Scientist: The target is the polyketide cyclase / dehydrase and lipid transport protein from Actinomycetota.

Target sequence: MPTVDLVDETYVVVERTRIAAVVADPQRWRAWWPGLDLAIFMDRGLDGIRWSVTGDLVGSCELWLEAHGDGVLVHYYLRADPTAPGSRSTARTLPDSSRGRREVDRLRRRQAMAWKRVIWALKDEMEGDRPPGESR

Starting binder: MEYEYGIKRSPSNGEFEIWIAIDPSVDVELFLINDPDVEIESFKSPRGRIVIVYFIDDEKLAYRVFKLLVDRLKEVYK

Computed backbone of the complex, before any changes:
Amino acid sequence: MPTVDLVDETYVVVERTRIAAVVADPQRWRAWWPGLDLAIFMDRGLDGIRWSVTGDLVGSCELWLEAHGDGVLVHYYLRADPTAPGSRSTARTLPDSSRGRREVDRLRRRQAMAWKRVIWALKDEMEGDRPPGESR
Amino acid sequence: MEYEYGIKRSPSNGEFEIWIAIDPSVDVELFLINDPDVEIESFKSPRGRIVIVYFIDDEKLAYRVFKLLVDRLKEVYK
């Protein structure tokens, strides 16, 4: 079982073709996942992309774009382990101890919050025609 | 009026994640949970929405907190 096994669903009111084009742009991946190298494992076009992941983590990442109502339900999956020192591809298993469990929890929460920040920024971009910082 | 919320359980460690998204004009103290078993993190989106995330290991506590937050959202946005 991977150390990080994240699932997220965020609804974005946008045409699927538009968000699919953004998801497919490799310049976005560097910004979204600093410290990770993503290689396309499966390109599903409008339905999203699954990547293999190396770098600070090793495993897989997926965005699945489900048409839903007037928009897209963006499903995020990250299934990965931290890499061993000096490697970008060798998984490190954290110890089964209270210290190891705290480290796992910190890593998982860090990755969860990192994605929340990315996807809410994307949601604002895709849904908004309002200037940044304008109150409601 | 715009608010969003959700709850999910982590597949890897069973921890519950509750999140809410609220307008910047809303008093965030209405959504504080003073419980040592509830870890809270938050941020502002680029357009100023406040996203608050709650991490809770205990299922009963998680659903109790979720109901409380949703009830508060409905009251604030009614």
């Amino acid at each position: 079982m991977p150390t990080v096994d994240l699932v997220d669903e965020t609804y974005v009111v946008v045409e699927r073709t538009r968000i699919a084009a953004v998801v497919a742009d490799p310049q976005r991946w560097r910004a979204w996942w600093p410290g990770l190298d993503l290689a396309i494992f499966m390109d599903r076009g409008l339905d999203g992309i699954r990547w293999s992941v190396t770098g600070d983590l090793v495993g897989s990442c997926e965005l699945w774009l489900e048409a839903h109502g007037d928009g897209v339900l963006v499903h995020y999956y990250l299934r990965a382990d931290p890499t061993a020192p000096g490697s970008r591809s060798t998984a490190r298993t954290l110890p089964d101890s209270s210290r190891g469990r705290r480290e796992v929890d910190r890593l998982r929460r860090r990755q969860a919050m990192a994605w929340k920040r990315v996807i809410w920024a994307l949601k604002d971009e895709m849904e908004g025609d309002r200037p940044p910082g304008e109150s409601r | 009026m715009e608010y969003e919320y959700g709850i999910k359980r982590s597949p890897s460690n069973g921890e519950f994640e509750i999140w809410i998204a609220i307008d910047p004009s809303v008093d965030v103290e209405l959504f504080l949970i003073n419980d040592p078993d509830v870890e809270i993190e938050s941020f502002k989106s680029p357009r100023g929405r406040i996203v608050i995330v709650y991490f809770i290991d205990d299922e009963k506590l998680a659903y109790r907190v979720f109901k409380l937050l949703v009830d508060r959202l409905k009251e604030v946005y009614k």

The structures and binding effects here are computed estimates that only experiments could confirm.

The first trial is N13S. The binder's loop residue N13 hydrogen-bonds to target D105 and rests against target R108. Does the change loosen the binder's hold?

Colleague: No, the predicted hold is about the same. Serine makes a hydrogen bond to target R108 instead, which may offset the lost contacts. The starting design remains the running best.

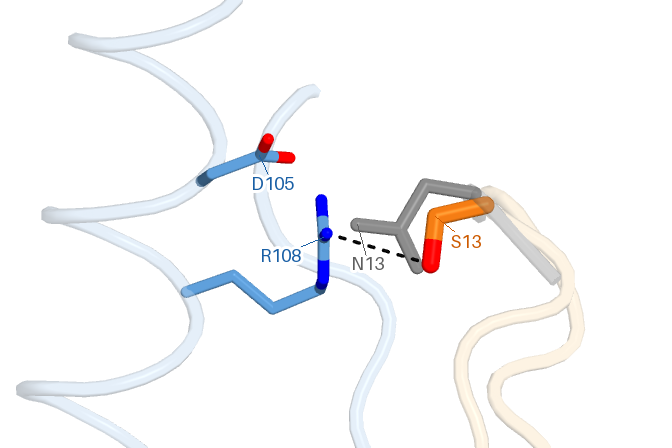
N13S beside target D105 and R108, with the old side chain gray, the new one orange and target residues blue. The close-ups each come from a single predicted structure, whose polar contacts are dashed; the text follows the consensus of the predictions, so the two can differ.

Scientist: V51, on the binder's fourth strand, lies against target W120. What's the likely effect of V51A?

Colleague: A large predicted loss in binding, so valine stays. Alanine has no steady contact, and two salt bridges disappear: binder E17 to target K116, and binder R49 to target E127. The smaller side chain probably leaves a gap beside the tryptophan.

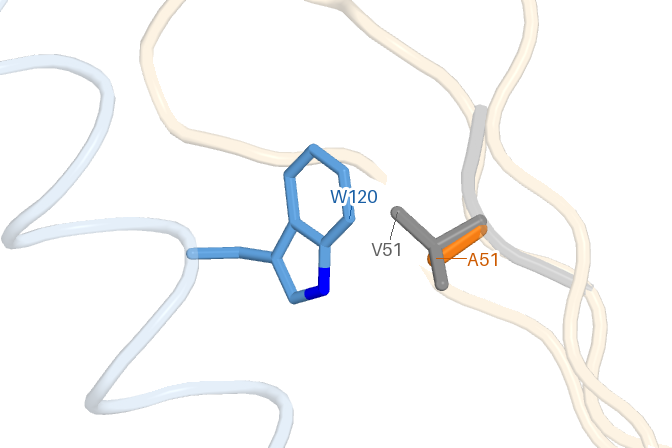
V51A with target W120.

Scientist: The binder's loop residue D57 makes no lasting contact with the target. Is binding diminished in the D57F variant?

Colleague: No, it is predicted to be enhanced, and D57F joins the running best. The phenylalanine rests against target D105. The gain could come from that contact or simply from removing a negative charge near an acidic target residue.

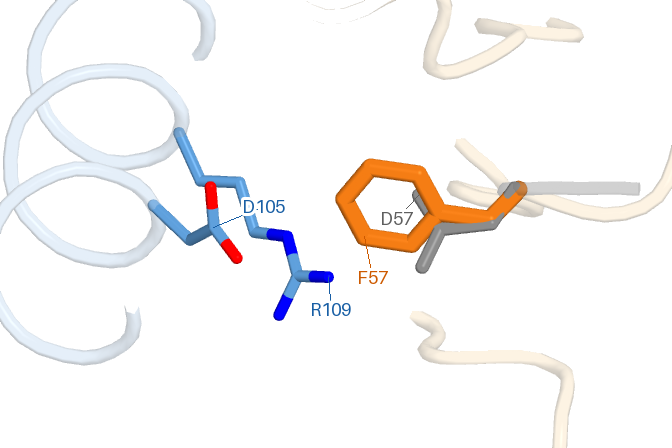
D57F with target D105 and R109.

Scientist: K8, on the binder's first strand, touches target V7 and hydrogen-bonds to its backbone. It also forms a salt bridge with target D8 and sits near the like-charged target K116. What is the binding consequence of K8T?

Colleague: Negligible, by the prediction, so lysine stays. Threonine only grazes target V7. Losing the favorable contacts may be balanced by relief from repulsion with target K116.

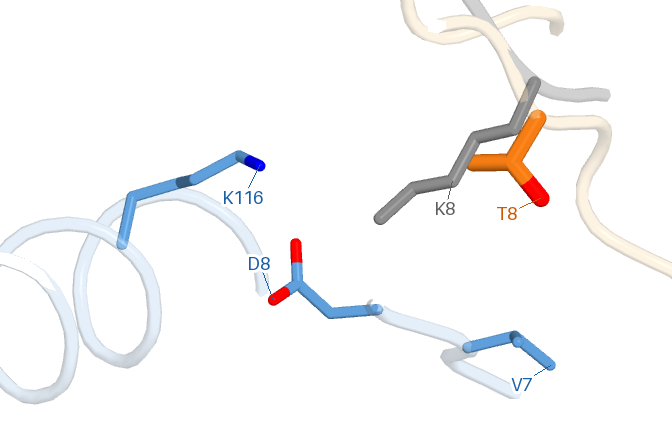
K8T with target V7, D8 and K116.

Scientist: E15, on the binder's second strand, lies against target R108 and forms salt bridges with both it and target R109. Does E15Q reduce binding?

Colleague: Yes, it reduces predicted binding, and E15 is retained. Glutamine only brushes the two arginines. Binder E39 and E41 pick up contacts with target R109, but binder E17 loses its bridge to target K116 and binder F57 leaves target D105. Since glutamine is about the size of glutamate, the negative charge is probably what matters.

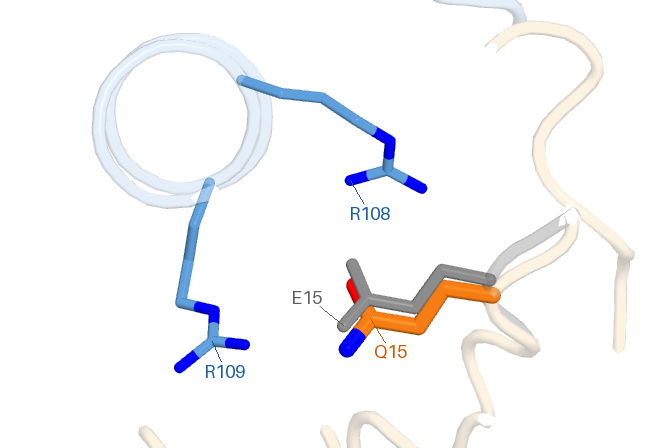
E15Q with target R108 and R109.

Scientist: On the same strand, binder E17 forms a salt bridge with target K116 but sits close to the acidic target D8. Does E17M weaken the hold on the target?

Colleague: No, the modelled hold becomes firmer, and E17M is carried forward. Methionine lies against both target D8 and K116. Binder K8 gains a salt bridge with target E9 while losing its hydrogen bond to the backbone of target V7. Between opposite charges, a neutral, flexible side chain can plausibly touch both without repelling either.

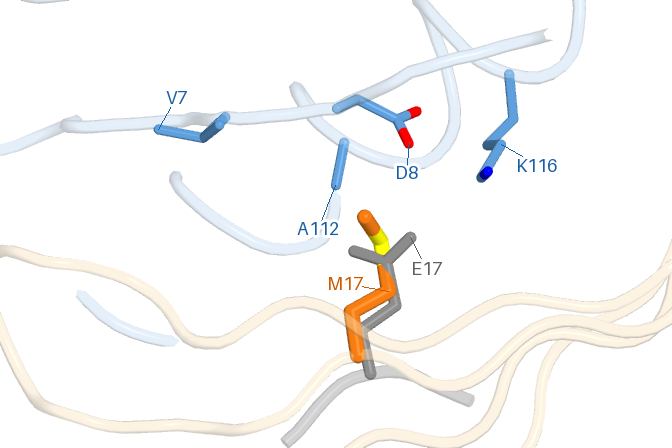
E17M with target V7, D8, A112 and K116.

Scientist: S10, on the binder's first strand, makes only glancing contact with target D5 and R108. What's the likely effect of S10T?

Colleague: No real change in binding is expected, so serine stays. Threonine settles against target D5, and binder S12 gains a hydrogen bond to that residue, while binder R47 loses one to the backbone of target D124. These small shifts may cancel.

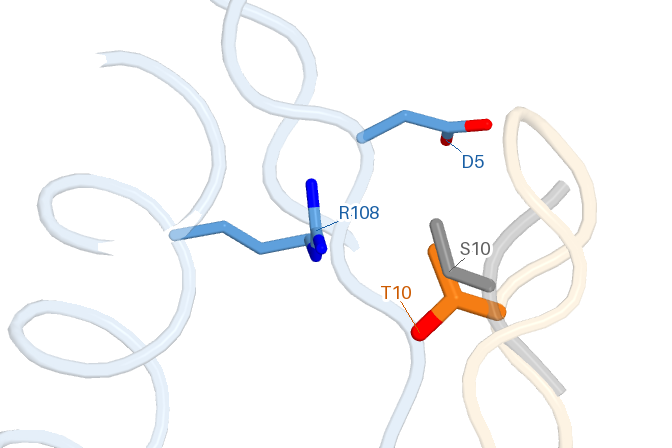
S10T with target D5 and R108.

Scientist: The binder's loop residue R47 touches target D124 and G128. It hydrogen-bonds to that aspartate through its own backbone and also bonds to the aspartate's backbone. Is binding diminished in the R47N variant?

Colleague: No, predicted binding is essentially undiminished, and the running best stands. Asparagine still touches target D124, keeps the bond from its own backbone, and hydrogen-bonds to the backbone of target G128. Binder W19 loses contact with target W120. The loop's backbone may matter more here than the arginine's charge.

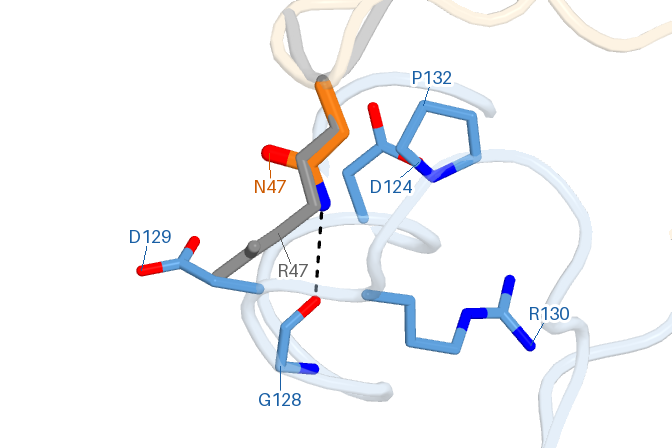
R47N with target D124, G128, D129, R130 and P132.

Scientist: Next door, binder P46 nestles against target A121 and D124. Describe the binding consequence of P46K.

Colleague: Decline, as computed, so proline is kept. Lysine makes a backbone hydrogen bond to target D124 but loses the packing, and binder W19 parts from target W120. Proline's rigid ring probably both fits the target helix and steadies the binder loop.

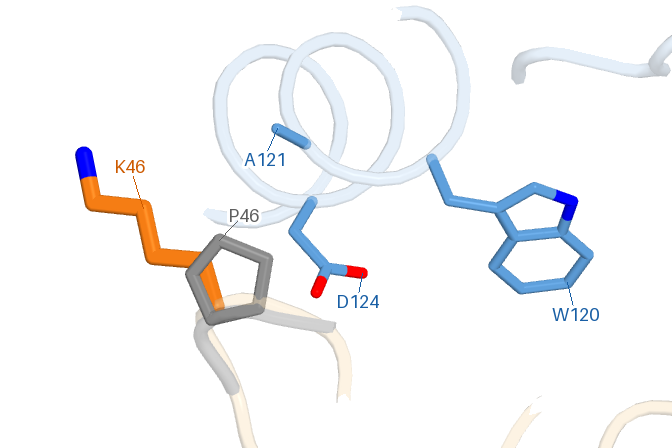
P46K with target W120, A121 and D124.

Scientist: Back at binder V51, which contacts target W120, what's the likely effect of V51K?

Colleague: A large loss in predicted binding, and valine stays. Lysine still touches target W120 and adds a salt bridge to target D124. Despite some new contacts nearby, binder E4 and A21 lose the tryptophan, and binder F43 loses target K116. A long, charged side chain probably disrupts this nonpolar cluster at a cost the salt bridge cannot repay.

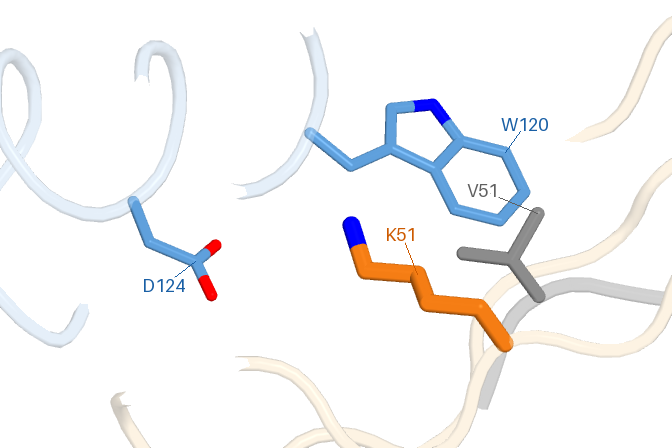
V51K with target W120 and D124.

Scientist: E41, on the binder's third strand, leans on target M113. Does E41F reduce how well the binder holds on?

Colleague: No, the predicted hold is largely unaffected, and the change is not kept. Phenylalanine touches target R109 as well as M113, and binder E39 bridges to that arginine. Other contacts go, including the hydrogen bond from binder N13 to target D105, so gains and losses may balance.

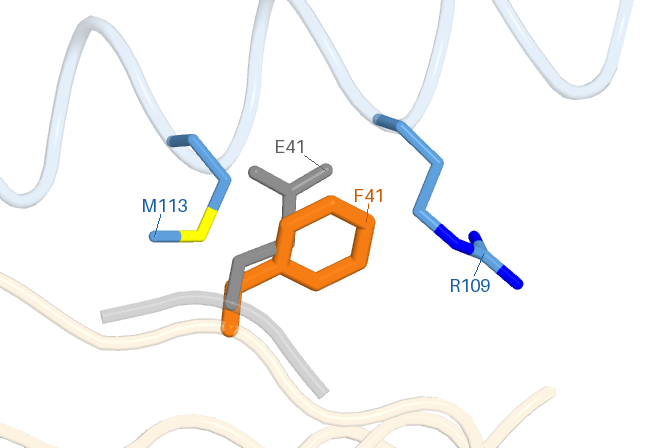
E41F with target R109 and M113.

Scientist: Binder F57 rests against target D105. Does F57L reduce binding?

Colleague: No, computed binding holds, though the running best keeps phenylalanine. Leucine has no stable contact with the target. That suggests the earlier gain owed more to removing aspartate than to adding an aromatic ring.

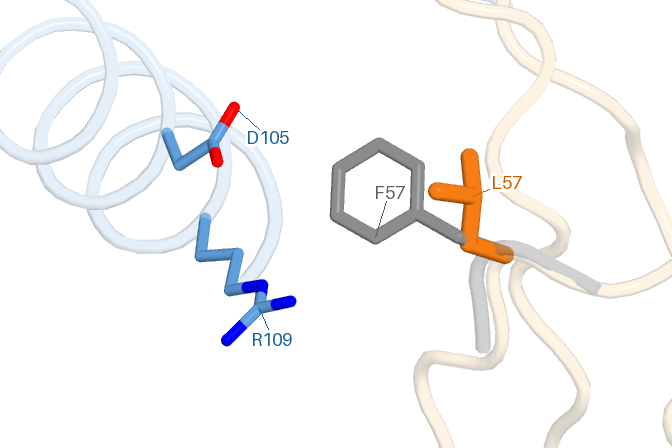
F57L with target D105 and R109.

Scientist: N13S comes up again, now on the D57F/E17M design. Here binder N13 hydrogen-bonds to target D105 and R108 and lies against the arginine. Is binding diminished in this variant?

Colleague: No, predicted binding is enhanced, and N13S enters the running best. Serine keeps both contacts with target R108, while binder S10 and S12 gain hydrogen bonds to target D5. Binder W19 loses target W120. The smaller residue may let the loop settle closer. The same change was neutral on the starting design, so its benefit seems to depend on the surrounding sequence.

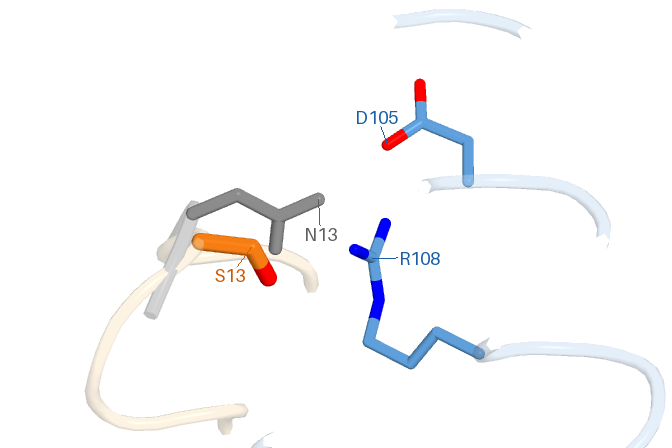
N13S with target D105 and R108.

Scientist: In that loop, binder S12 touches target D5 and hydrogen-bonds to it through both backbone and side chain. What is the binding consequence of S12K?

Colleague: None, to judge by the prediction, and serine stays. Lysine gives up the side-chain bond but keeps the other contacts with target D5 and reaches target M1. The backbone bond, which either residue can supply, may be enough.

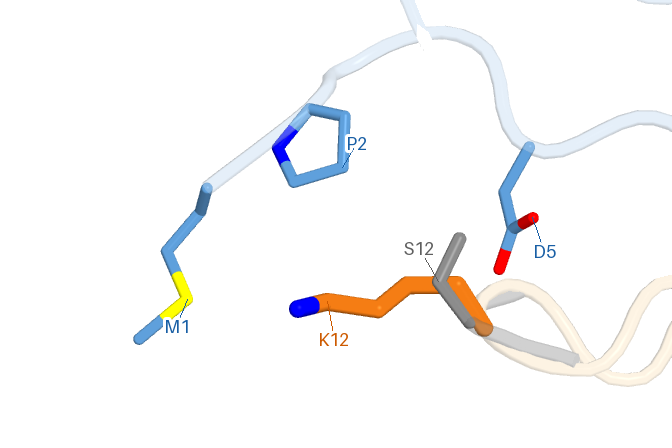
S12K with target M1, P2 and D5.

Scientist: E4, on the binder's first strand, touches target W120 and forms a salt bridge with target K123, close to the like-charged target E127. Does E4D reduce binding?

Colleague: No, modelled binding holds, and the running best is unchanged. Aspartate preserves both the packing and the salt bridge, so a shorter acid seems sufficient. Elsewhere, binder Y3 gains contacts with target Y11 and H68, while binder S12 loses a hydrogen bond to target D5.

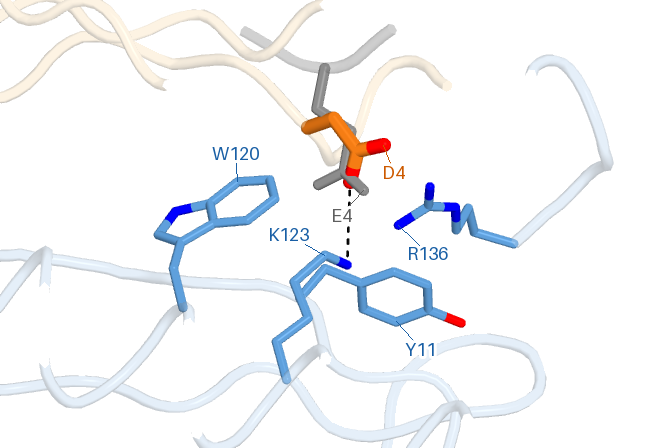
E4D with target Y11, W120, K123 and R136.

Scientist: R72, in the binder's helix, has no steady contact with the target. Does R72K loosen the hold?

Colleague: No, the computed hold is about the same, so arginine stays. Lysine does not engage the target either, which probably explains why this charge-preserving change matters so little.

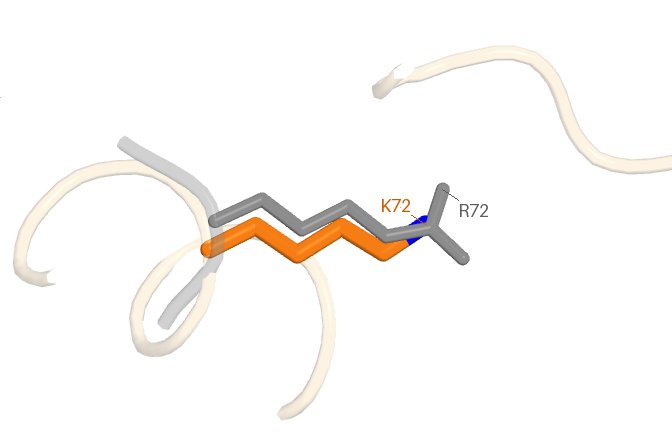
R72K, with no target residue close enough to be drawn.

Scientist: Binder E4 still lies against target W120 and pairs with target K123. What's the likely effect of E4K?

Colleague: A predicted loss in binding, so glutamate is kept. Lysine makes no lasting contact, and binder S12, S13 and M17 each lose an interaction, although binder Y3 and W19 each gain one. With aspartate tolerated here, the likely cause is reversing the charge beside target K123.

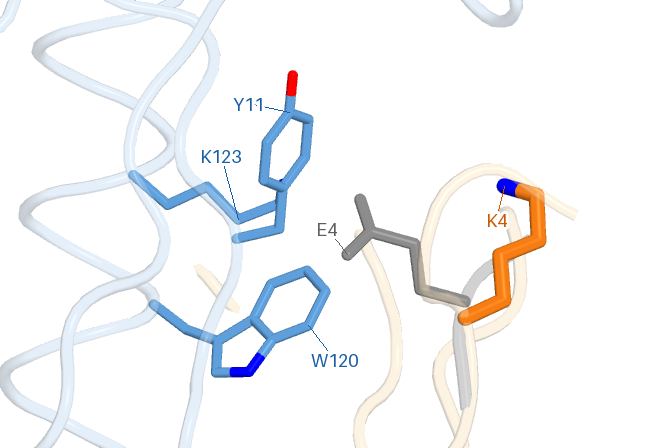
E4K with target Y11, W120 and K123.

Scientist: Binder K8 now touches target V7 and E9, forming a salt bridge with the latter. Is binding diminished in the K8E variant?

Colleague: Yes, predicted binding is diminished, and lysine stays. Glutamate touches target D8 and hydrogen-bonds to the backbone of target E9, but puts a negative charge beside that acid. Binder M17 and W19 also lose their contacts with this target strand. Since threonine was tolerated earlier, repulsion is a likelier cause than the missing salt bridge alone.

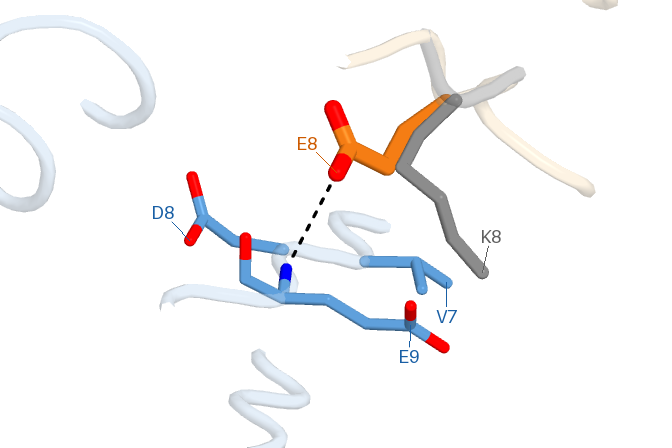
K8E with target V7, D8 and E9.

Scientist: Which design is best overall?

Colleague: The N13S/E17M/D57F variant. It is predicted to bind far better than the starting design, and its interface is modelled with confidence.

Its sequence is: MEYEYGIKRSPSSGEFMIWIAIDPSVDVELFLINDPDVEIESFKSPRGRIVIVYFIFDEKLAYRVFKLLVDRLKEVYK

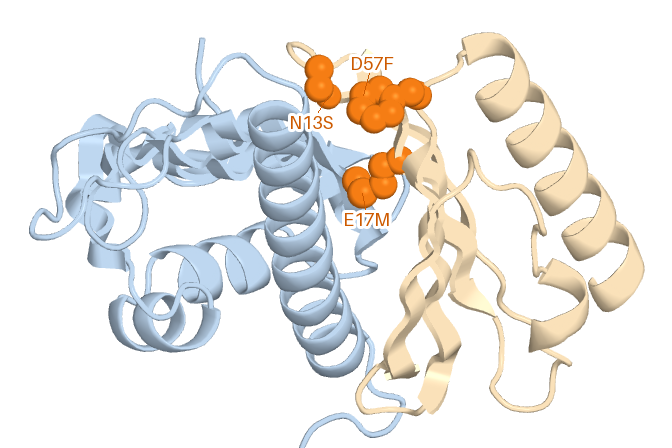
The whole final complex, with the target pale blue, the binder pale orange and the side chains changed by N13S/E17M/D57F as orange spheres.

Scientist: What does this target want from a binder?

Colleague: The predictions favor a nonpolar sheet face against the target helix bearing M113 and W120. Binder position 51 is the most sensitive one tried and favors a compact hydrophobic residue like valine. Binder A21, F43, V53 and F55 complete that face, though no trial tests them.

Around it, they favor acids at binder position 15, facing target R108 and R109, and at binder position 4, facing target K123. The binder also does best in the models with proline at 46, neutral methionine at 17, and phenylalanine or leucine at 57. With M17 and F57 present, a small serine is preferred at binder position 13.

They argue against shrinking or charging binder position 51, trading the proline at 46 for lysine, neutralizing 15, putting a positive charge at 4, or placing acids at 8, 17 or 57, where the target has acidic residues of its own close by.